Reading an antibody interface on ketohydroxyglutarate aldolase, one variant at a time

The target is ketohydroxyglutarate aldolase from Methylobacterium, possibly one domain of it: MSEVQVSVSIPDSDRFESTVQAASAIGLKVQDKLDILGVATGSISRSALGKLRDVPGVDSVEVQREVGIPARVR
The binder is an antibody Fv, a VH and a VL, and its starting sequence is: VH: QVQLVQSGAEVKKPGSSVKVSCKASGGSSIIRDVSWVRQAPGQGLEWMGGIDLDEDTINYAQKFQGRVTITADESTSTAYMELSSLRSEDTAVYYCARGPGYLNIALGIWGQGTMVTVSS VL: DIQMTQSPSTLSASVGDRVTITCRASRDINLLLAWYQQKPGKAPKLLIYLAEFLGSGVPSRFSGSGSGTEFTLTISSLQPDDFATYYCQQADEDDPWTFGGGTKVEIK

Predicted starting complex, target first:
């Protein structure tokens, strides 16, 4: 079971904190909250990436790196 | 839009079993999660169990443990609920439902319901 | 299993009233709570998920709040279409899901 490091774009500043809380409820282990930039970072299981993208207020989710397995080149 | 279409109404005798089907059609018909919820006449909603194919898990409500079996066939986009040892108090409308999109934390899409009547 | 206690069980109100329905969980369920509306002979319709987010096509007069063990559904100005039964439902990932007992909203 692999965890991935992600960067979560949350552009609506009025909804930043509530959106981060919702993302956390579905499994995001929050590491940094960069509310000025509208970005939250953390780790989540690969199987939950689709769920995270569907959280209201999340504009995009970018995978930074995979943890626990070798990265695939290509 | 995705729709959940359930099999037709059934009349059963006490002690028998019933198997209700729930087919996803239209839009994206991929089964990711399905819950089964029943409602006896004039009563509230009662969650029976659910299957989550992303997590490869099945959960049953304690009340139905041992009598209910939930399965899914991804190749036909169909989920099934089988309830055994039927009693008259199992007379109810049985719904299948799934989450909106990838979110399996709520039931956004519901089938039309299947009436199961248990009488002698 | 997590017990969901919904109150009141029946509520009489007039068009234009502000309506508040509460739901209490027997354990902390974080934000994993949904609200449903059901009319006789119909399947339930999702209103609110993750305690506060509106389902697709749901009018903005519906709102949800709460976290942990206490949750509220509010209808800011009741409309004729809103006379229905409302259910809360918890979706904790470690326990079977459960519904509240329902709240029937009737015309006064």
């Amino acid at each position: 079971m692999s965890e991935v490091q992600v960067s979560v774009s949350i552009p609506d500043s009025d909804r930043f904190e509530s959106t981060v809380q919702a993302a956390s409820a579905i499994g995001l282990k929050v590491q940094d909250k960069l509310d000025i930039l509208g970005v939250a970072t953390g780790s989540i299981s690969r199987s939950a990436l689709g769920k995270l993208r569907d959280v209201p207020g999340v504009d995009s989710v970018e995978v930074q790196r995979e943890v626990g397995i070798p990265a695939r080149v290509r | 839009q995705v729709q959940l279409v359930q099999s037709g109404a059934e009349v059963k005798k006490p002690g028998s079993s019933v198997k209700v089907s729930c087919k996803a059609s239209g839009g994206s018909s991929i089964i990711r999660d399905v819950s089964w919820v029943r409602q006896a006449p004039g009563q509230g909603l009662e969650w029976m169990g659910g299957i989550d194919l992303d997590e490869d898990t099945i959960n049953y409500a304690q009340k139905f443990q041992g009598r209910v079996t939930i399965t899914a066939d991804e190749s036909t986009s169909t989920a099934y609920m089988e309830l055994s040892s039927l009693r008259s108090e199992d007379t109810a409308v049985y719904y299948c439902a799934r989450g909106p999109g990838y979110l399996n934390i709520a039931l956004g899409i519901w089938g039309q319901g299947t009436m199961v009547t248990v009488s002698s | 299993d997590i017990q969901m206690t919904q109150s009141p069980s029946t509520l009489s109100a007039s068009v234009g009233d502000r309506v508040t329905i509460t739901c209490r969980a027997s354990r902390d369920i974080n934000l994993l709570l949904a609200w449903y509306q059901q009319k006789p002979g119909k399947a339930p319709k999702l209103l609110i998920y993750l305690a506060e987010f509106l389902g697709s096509g749901v009018p903005s007069r519906f709102s949800g709040s709460g976290s942990g063990t206490e949750f509220t559904l509010t209808i800011s100005s009741l409309q004729p279409d809103d006379f229905a039964t409302y259910y809360c439902q918890q979706a904790d990932e470690d326990d079977p899901w459960t519904f509240g007992g329902g709240t029937k909203v009737e015309i006064k």

The site is mostly helical. Arg15, Ser18, Gln21, Ala22, Ala25 and Ile26 lie on helices, as do Ser47, Ala48, Gly50, Lys51 and Asp54, while Val55 and Pro56 sit in a loop. So the binder faces a largely nonpolar patch around Ala22, Ala25, Ile26 and Pro56, next to a more polar one around Lys51. In the starting model, VH Glu55 forms a salt bridge with target Lys51, and VH Tyr102 and Leu103 pack nearby. VH Ile105 rests on target Ile26. VL Asn30, Leu31, Leu32, Tyr49 and Phe53 cover the alanines, Gln21 and Pro56.

Structures and outcomes alike are computed: each verdict on binding is a prediction drawn from a modelled interface, not a measurement. Binder residues are numbered sequentially along each chain. Each variant is made from the incumbent, the best design so far, and is compared with it.

Begin with VL N30K/F53M. Asn30, in CDR-L1, packs against target Ala25, and Phe53, in CDR-L2, covers target Ala22 and Pro56. What do a lysine and a methionine do there? The pair is predicted to be harmful, so the incumbent stays. The model does not settle on a reliable placement for this variant, so its new contacts cannot be read. One possible reason is that lysine brings a charge to a spot where asparagine met only a small nonpolar alanine.

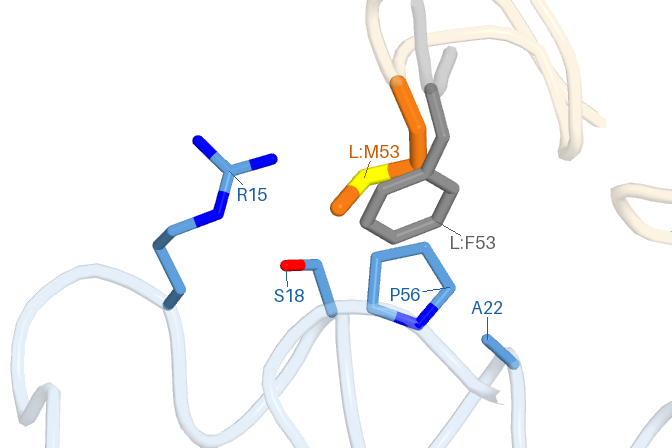
Close-up of VL F53M, with the old side chain in gray, the new one in orange and target residues Arg15, Ser18, Ala22 and Pro56 in blue. Dashes in these pictures mark polar contacts in a single prediction; the description keeps to bonds found in a majority of the models.

Next, VH Y102H is combined with VL E93K. Tyr102, in CDR-H3, packs on target Gly50, Lys51 and Asp54, and its backbone hydrogen-bonds to Asp54. VL Glu93, in CDR-L3, only grazes target Ala25. How does the pair fare? It is predicted to be helpful and becomes the incumbent. His102 keeps the backbone hydrogen bond and adds one from its side chain to target Asp54, while still packing on Gly50 and Lys51. VH Leu103 now reaches target Ile26, and Lys93 holds no steady contact. The added polar contact with Asp54 may contribute, but the two swaps are not separated.

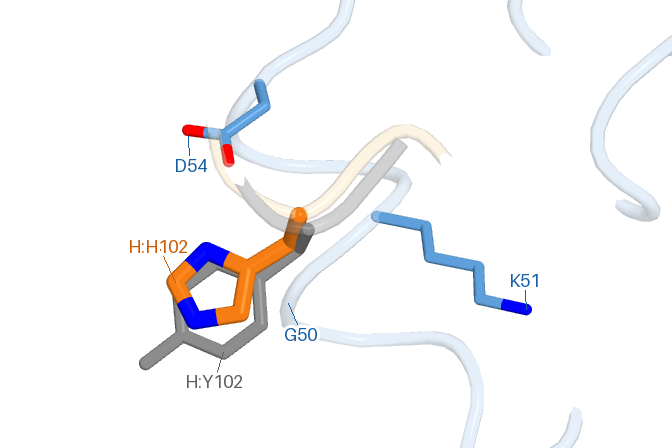
Close-up of VH Y102H, with target residues Gly50, Lys51 and Asp54.

Now consider VH E55N with VL L32Y. In the incumbent, VH Glu55, in CDR-H2, hydrogen-bonds to target Ser47 and forms a salt bridge with target Lys51. VL Leu32, in CDR-L1, packs on target Ala25. Can asparagine and tyrosine take over? This variant is predicted to be very harmful, and the incumbent is kept. Again no dependable placement emerges, so nothing can be said about new contacts. A likely factor is that asparagine is neutral and cannot form a salt bridge with Lys51.

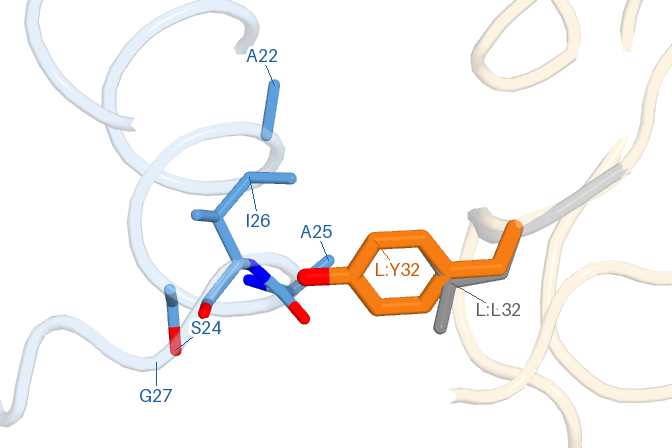
Close-up of VL L32Y laid onto the earlier design's pose, with target residues Ala22, Ser24, Ala25, Ile26 and Gly27.

What follows from VH D33N/I105V? Asp33, in CDR-H1, has no steady contact with the target, while Ile105, in CDR-H3, packs on target Ile26. The answer is a large gain: the pair is predicted to be very helpful and is carried forward. Yet the contacts look thinner. Asn33 still touches nothing steadily, Val105 just brushes Ile26, and His102 loses its side-chain hydrogen bond to target Asp54. The contacts do not explain the improvement, and they suggest that this hydrogen bond is not essential.

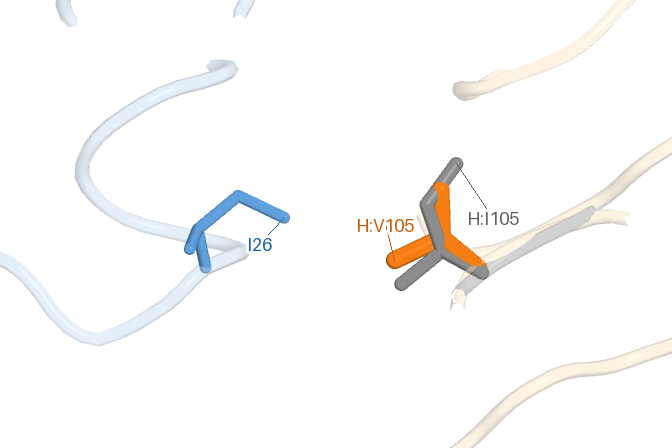
Close-up of VH I105V, with target residue Ile26.

VH G108A and VL D92A come next, in CDR-H3 and CDR-L3. Neither Gly108 nor Asp92 steadily touches the target. Does changing them matter? It is predicted to be helpful, and the variant becomes the incumbent. Both new alanines remain out of contact. The one recorded gain is that VL Leu31 now packs on target Ala25 as well as Gln21, which may help a little but hardly accounts for the result.

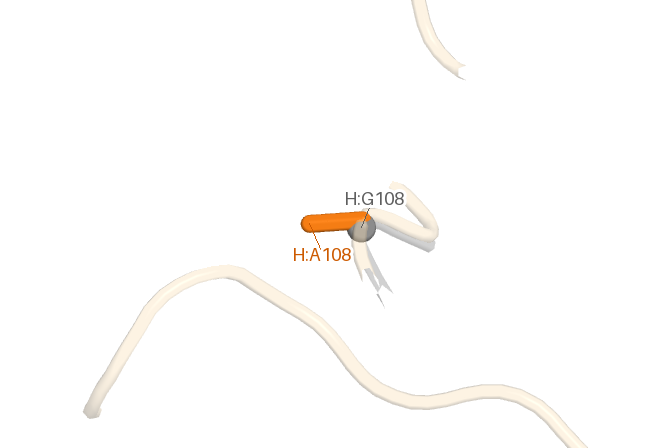
Close-up of VH G108A, where no target residue is close enough to be drawn.

Take VH G101V with VL L32M. Gly101, in CDR-H3, lightly touches target Asp54, and VL Leu32 packs on target Ala25. What does the added bulk at 101, along with methionine at 32, do? The prediction is very harmful, so the incumbent stands. Val101 and Met32 repeat the contacts of the residues they replace. The losses are elsewhere: VH Asp54 gives up its salt bridge with target Lys51, and VH His102 no longer packs on that lysine, though VH Glu55 now does. Valine's larger side chain may disturb the neighbouring loops.

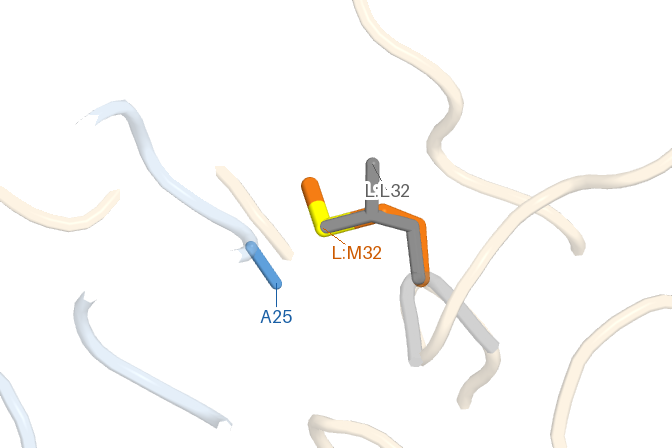
Close-up of VL L32M, with target residue Ala25.

Would two small swaps in VL, I29V/A91S, register at all? Ile29 is in CDR-L1 and Ala91 in CDR-L3, and neither has a steady target contact. The pair is predicted to be harmless, about level with the incumbent, which is retained. Val29 and Ser91 also stay clear of the target, which fits the lack of effect.

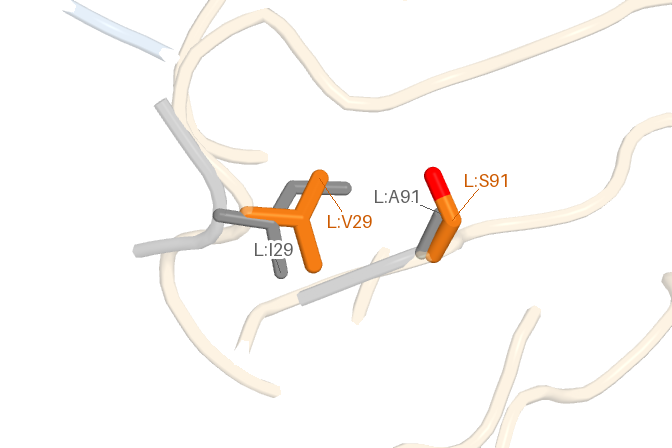
Close-up of VL I29V and A91S, where no target residue is close enough to be drawn.

VL N30Y/Y49W puts larger aromatic residues at two contact positions. Asn30 packs on target Ala25, and Tyr49, a framework residue, packs on target Pro56. Is there room for them? The variant is predicted to be very harmful, and the incumbent is unchanged. Trp49 still covers Pro56, but Tyr30 has no steady contact, and VL Leu31 comes away from Ala25. VH Asp54 also loses its salt bridge with target Lys51, although VH Leu103 gains packing on Ile26. Tyrosine may simply be too large to settle against Ala25.

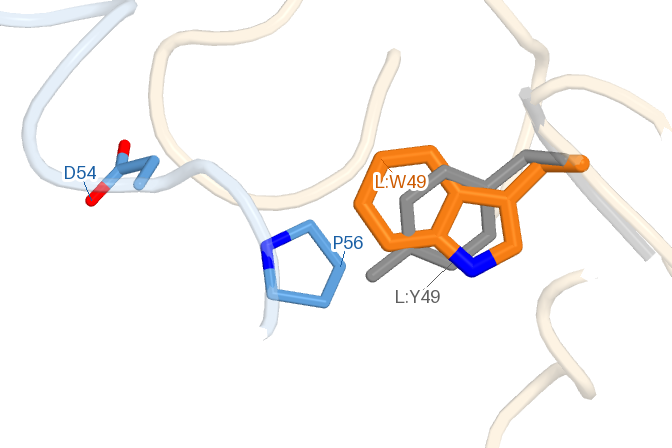
Close-up of VL Y49W, with target residues Asp54 and Pro56.

Turn to VH E55Q/P100F. Glu55 has its hydrogen bond to target Ser47 and its salt bridge with Lys51, while Pro100, in CDR-H3, lightly touches target Asp54. Is a neutral side chain of nearly the same size enough at 55? The pair is predicted to be harmful, leaving the incumbent in place. Gln55 hydrogen-bonds to Ser47, including its backbone, and packs on Lys51, while Phe100 touches Asp54 as lightly as proline did. VH His102 adds a backbone hydrogen bond to Lys51, and VL Leu50 packs on Pro56. Losing the charge pairing with Lys51 is a plausible cause.

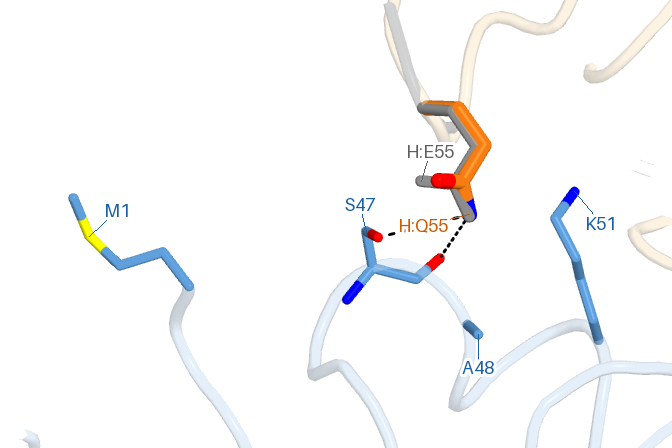
Close-up of VH E55Q, with target residues Met1, Ser47, Ala48 and Lys51.

In VL L31Y/F53L, Leu31 starts out packed on target Gln21 and Ala25, and Phe53 on Ala22 and Pro56. Can tyrosine and leucine trade roles in this way? The result is predicted to be very harmful, and the incumbent remains. The variant's placement is too uncertain to give new contacts. Leucine lacks phenylalanine's broad ring, which may leave Ala22 and Pro56 less well covered, but Tyr31 could be equally to blame.

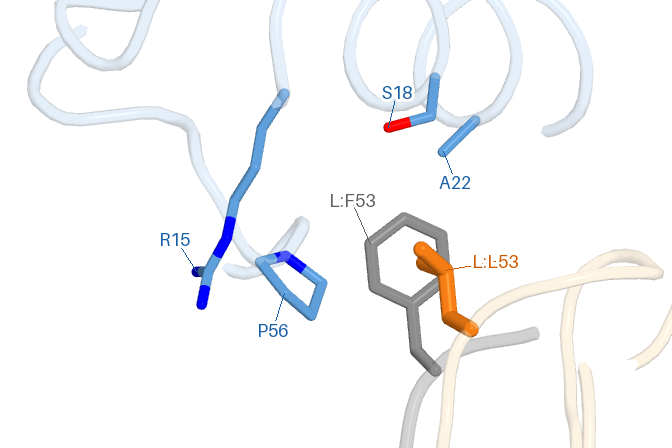
Close-up of VL F53L, with target residues Arg15, Ser18, Ala22 and Pro56.

What if VH 102 goes back to tyrosine, in H102Y, together with VL K93P? His102 packs on target Gly50, Lys51 and Asp54 and makes a backbone hydrogen bond to Asp54, while Lys93 has no steady contact. The pair is predicted to be very harmful, so histidine and lysine stay. Tyr102 reproduces every one of histidine's contacts, and Pro93 makes none. What disappears is the salt bridge from VH Asp54 to target Lys51 and the packing of VL Leu31 on Ala25. Those losses fit the poorer prediction, but the contacts do not show which swap causes them.

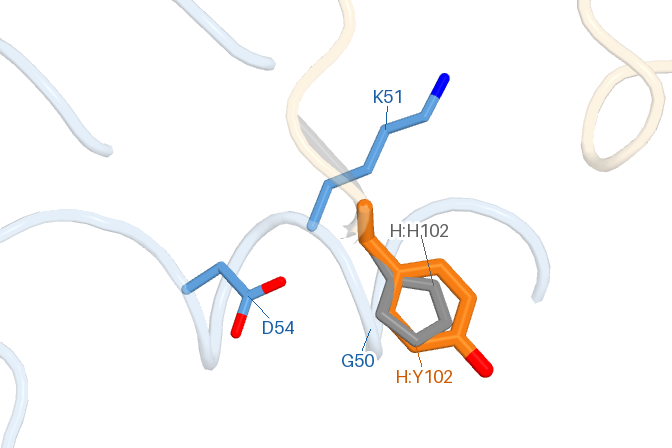
Close-up of VH H102Y, with target residues Gly50, Lys51 and Asp54.

VH E55G with VL F53H tests both patches at once. Glu55 engages target Ser47 and Lys51, and Phe53 packs on Ala22 and Pro56. How much survives? The variant is predicted to be harmful, and the incumbent holds. Gly55 barely reaches Ser47, and His53 keeps Pro56 but loses Ala22. VL Leu31 moves from Ala25 to Ala22, and VL Leu50 packs on Pro56. Glycine has no side chain with which to answer the charge on Lys51, a likely part of the loss.

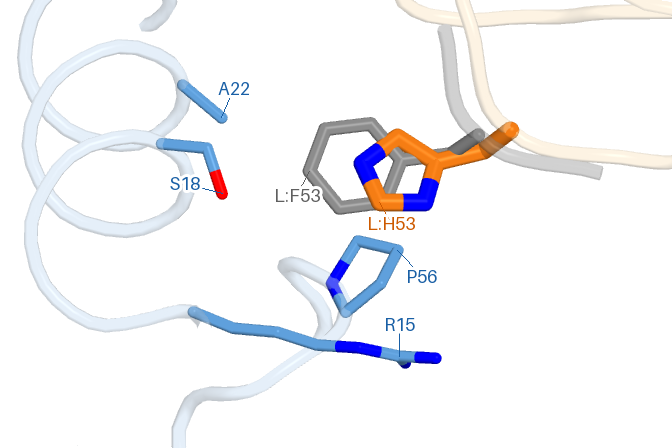
Close-up of VL F53H, with target residues Arg15, Ser18, Ala22 and Pro56.

Does VL N30L/K93L, which makes both positions nonpolar, change the picture? Asn30 packs on target Ala25, and Lys93 has no steady contact. The swaps are predicted to be harmless, with no real difference from the incumbent, which is kept. Leu30 still packs on Ala25 and Leu93 now packs on Ile26, but Leu31 lets go of Ala25. The nonpolar gain and loss may roughly cancel.

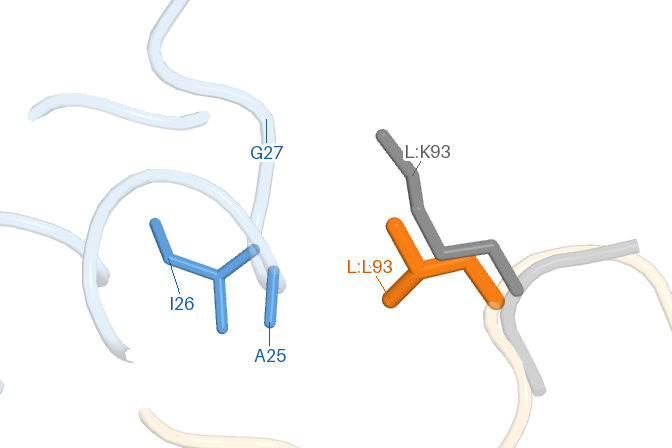
Close-up of VL K93L, with target residues Ala25, Ile26 and Gly27.

In VL L32F/L50Y, Leu32 packs on target Ala25, while Leu50, in CDR-L2, makes only slight contact with Ala22, Ile26 and Pro56. Do larger rings improve on them? The pair is predicted to be very harmful, and the incumbent stays. This is despite richer local contact: Phe32 still packs on Ala25, Tyr50 packs on all three of its neighbours and its side chain hydrogen-bonds to the backbone of Ala22, and VL Phe53 adds Ser18. Meanwhile VH Asp54 loses its salt bridge with Lys51, VH Glu55 its hydrogen bond to Ser47, and VL Asn30 its packing on Ala25. The added bulk may push the rest of the interface out of place.

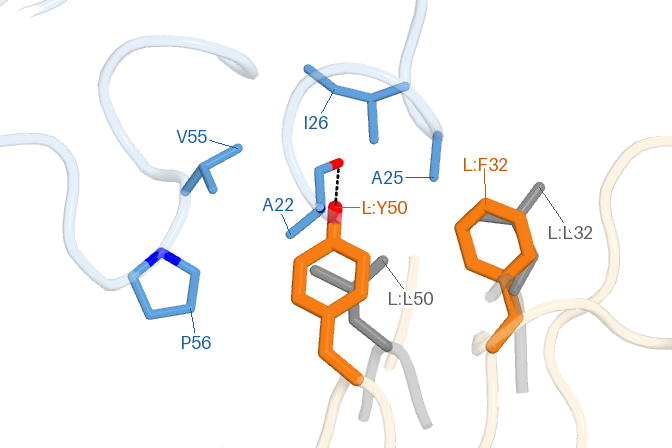
Close-up of VL L50Y and L32F, with target residues Ala22, Ala25, Ile26, Val55 and Pro56.

With VL L32M/Y49M, methionine replaces Leu32, on target Ala25, and Tyr49, on target Pro56. Is its flexible nonpolar side chain an adequate stand-in? The prediction is harmless, about equal to the incumbent, which is not replaced. Both methionines keep their predecessors' contacts, and Phe53 also packs on Ser18. Nonpolar character seems to be enough at these two positions. Since L32M is tolerated here, VH G101V becomes the likelier culprit in the earlier pair, though this is not proof.

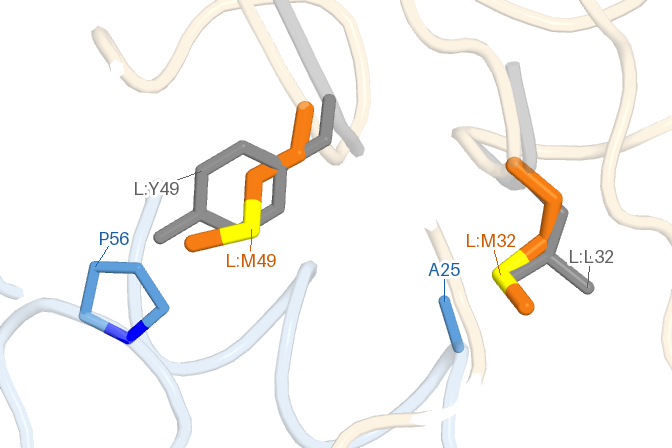
Close-up of VL Y49M and L32M, with target residues Ala25 and Pro56.

Last, VH D52L is joined with VL Y49D. VH Asp52, in CDR-H2, forms a salt bridge with target Lys51, and VL Tyr49 packs on Pro56. What happens when one acid is removed and another is placed across from proline? The variant is predicted to be very harmful, so the incumbent stands. Leu52 makes no steady contact and Asp49 only skims Pro56. VH Asp54 and Glu55 both lose their salt bridges with Lys51, and Glu55 its hydrogen bond to Ser47. New contacts, a backbone hydrogen bond from VH Leu53 to Lys51, one from the VL Lys93 side chain to the backbone of Ala25, and VL Phe53 packing on Ser18, do not make up for this. Taking a negative charge away from Lys51 probably matters.

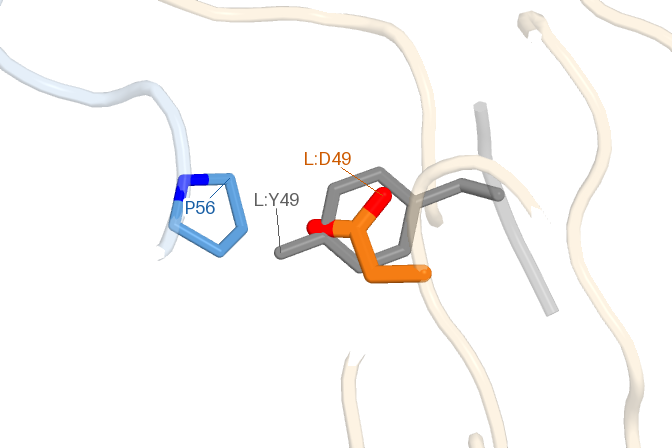
Close-up of VL Y49D, with target residue Pro56.

The best design therefore carries VH D33N/Y102H/I105V/G108A and VL D92A/E93K, and is predicted to be far better than the start: VH: QVQLVQSGAEVKKPGSSVKVSCKASGGSSIIRNVSWVRQAPGQGLEWMGGIDLDEDTINYAQKFQGRVTITADESTSTAYMELSSLRSEDTAVYYCARGPGHLNVALAIWGQGTMVTVSS VL: DIQMTQSPSTLSASVGDRVTITCRASRDINLLLAWYQQKPGKAPKLLIYLAEFLGSGVPSRFSGSGSGTEFTLTISSLQPDDFATYYCQQAAKDDPWTFGGGTKVEIK

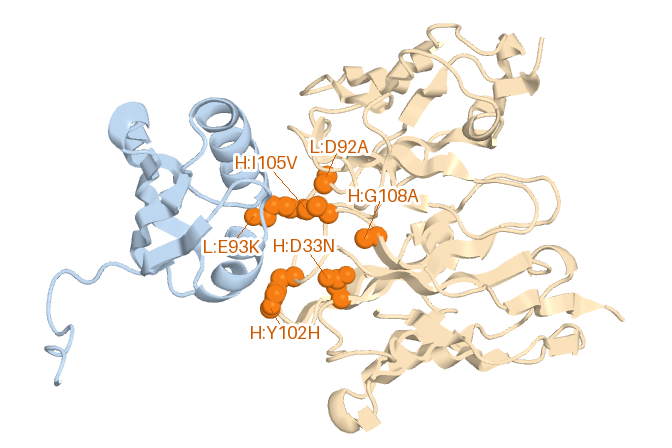
The whole final complex, with the target in pale blue, the binder in pale orange and the side chains that differ from the start as orange spheres.

What does this target want from a binder? The predictions favor negative charge around target Lys51, supplied by VH Asp52, Asp54 and Glu55. Asparagine, glutamine and glycine at 55 all appear in harmful pairs, as does leucine at 52; position 54 is never changed, but its salt bridge is missing from several of the poorest variants. Beside this cluster, VH His102 and Leu103 pack around Lys51 and Asp54. Histidine at 102 is favored over tyrosine, though each comparison also changes VL 93, and Leu103 is untested.

On the VL side, the predictions favor nonpolar side chains that fit closely over the alanines and Pro56. Phenylalanine at 53 looks the hardest to replace, since methionine, leucine and histidine all come in harmful pairs. Leucine is the safe choice at 31. Leucine or methionine serves at 32, and tyrosine or methionine at 49. Position 30 accepts asparagine or leucine. Best avoided are lysine or tyrosine at 30, larger aromatic residues at 32, an acid at 49 and, more tentatively, bulk at VH 101. Most of these warnings come from paired swaps, so they are leads rather than settled rules. The largest gains came with swaps that added little or no contact, a reminder that counting contacts alone would have missed them.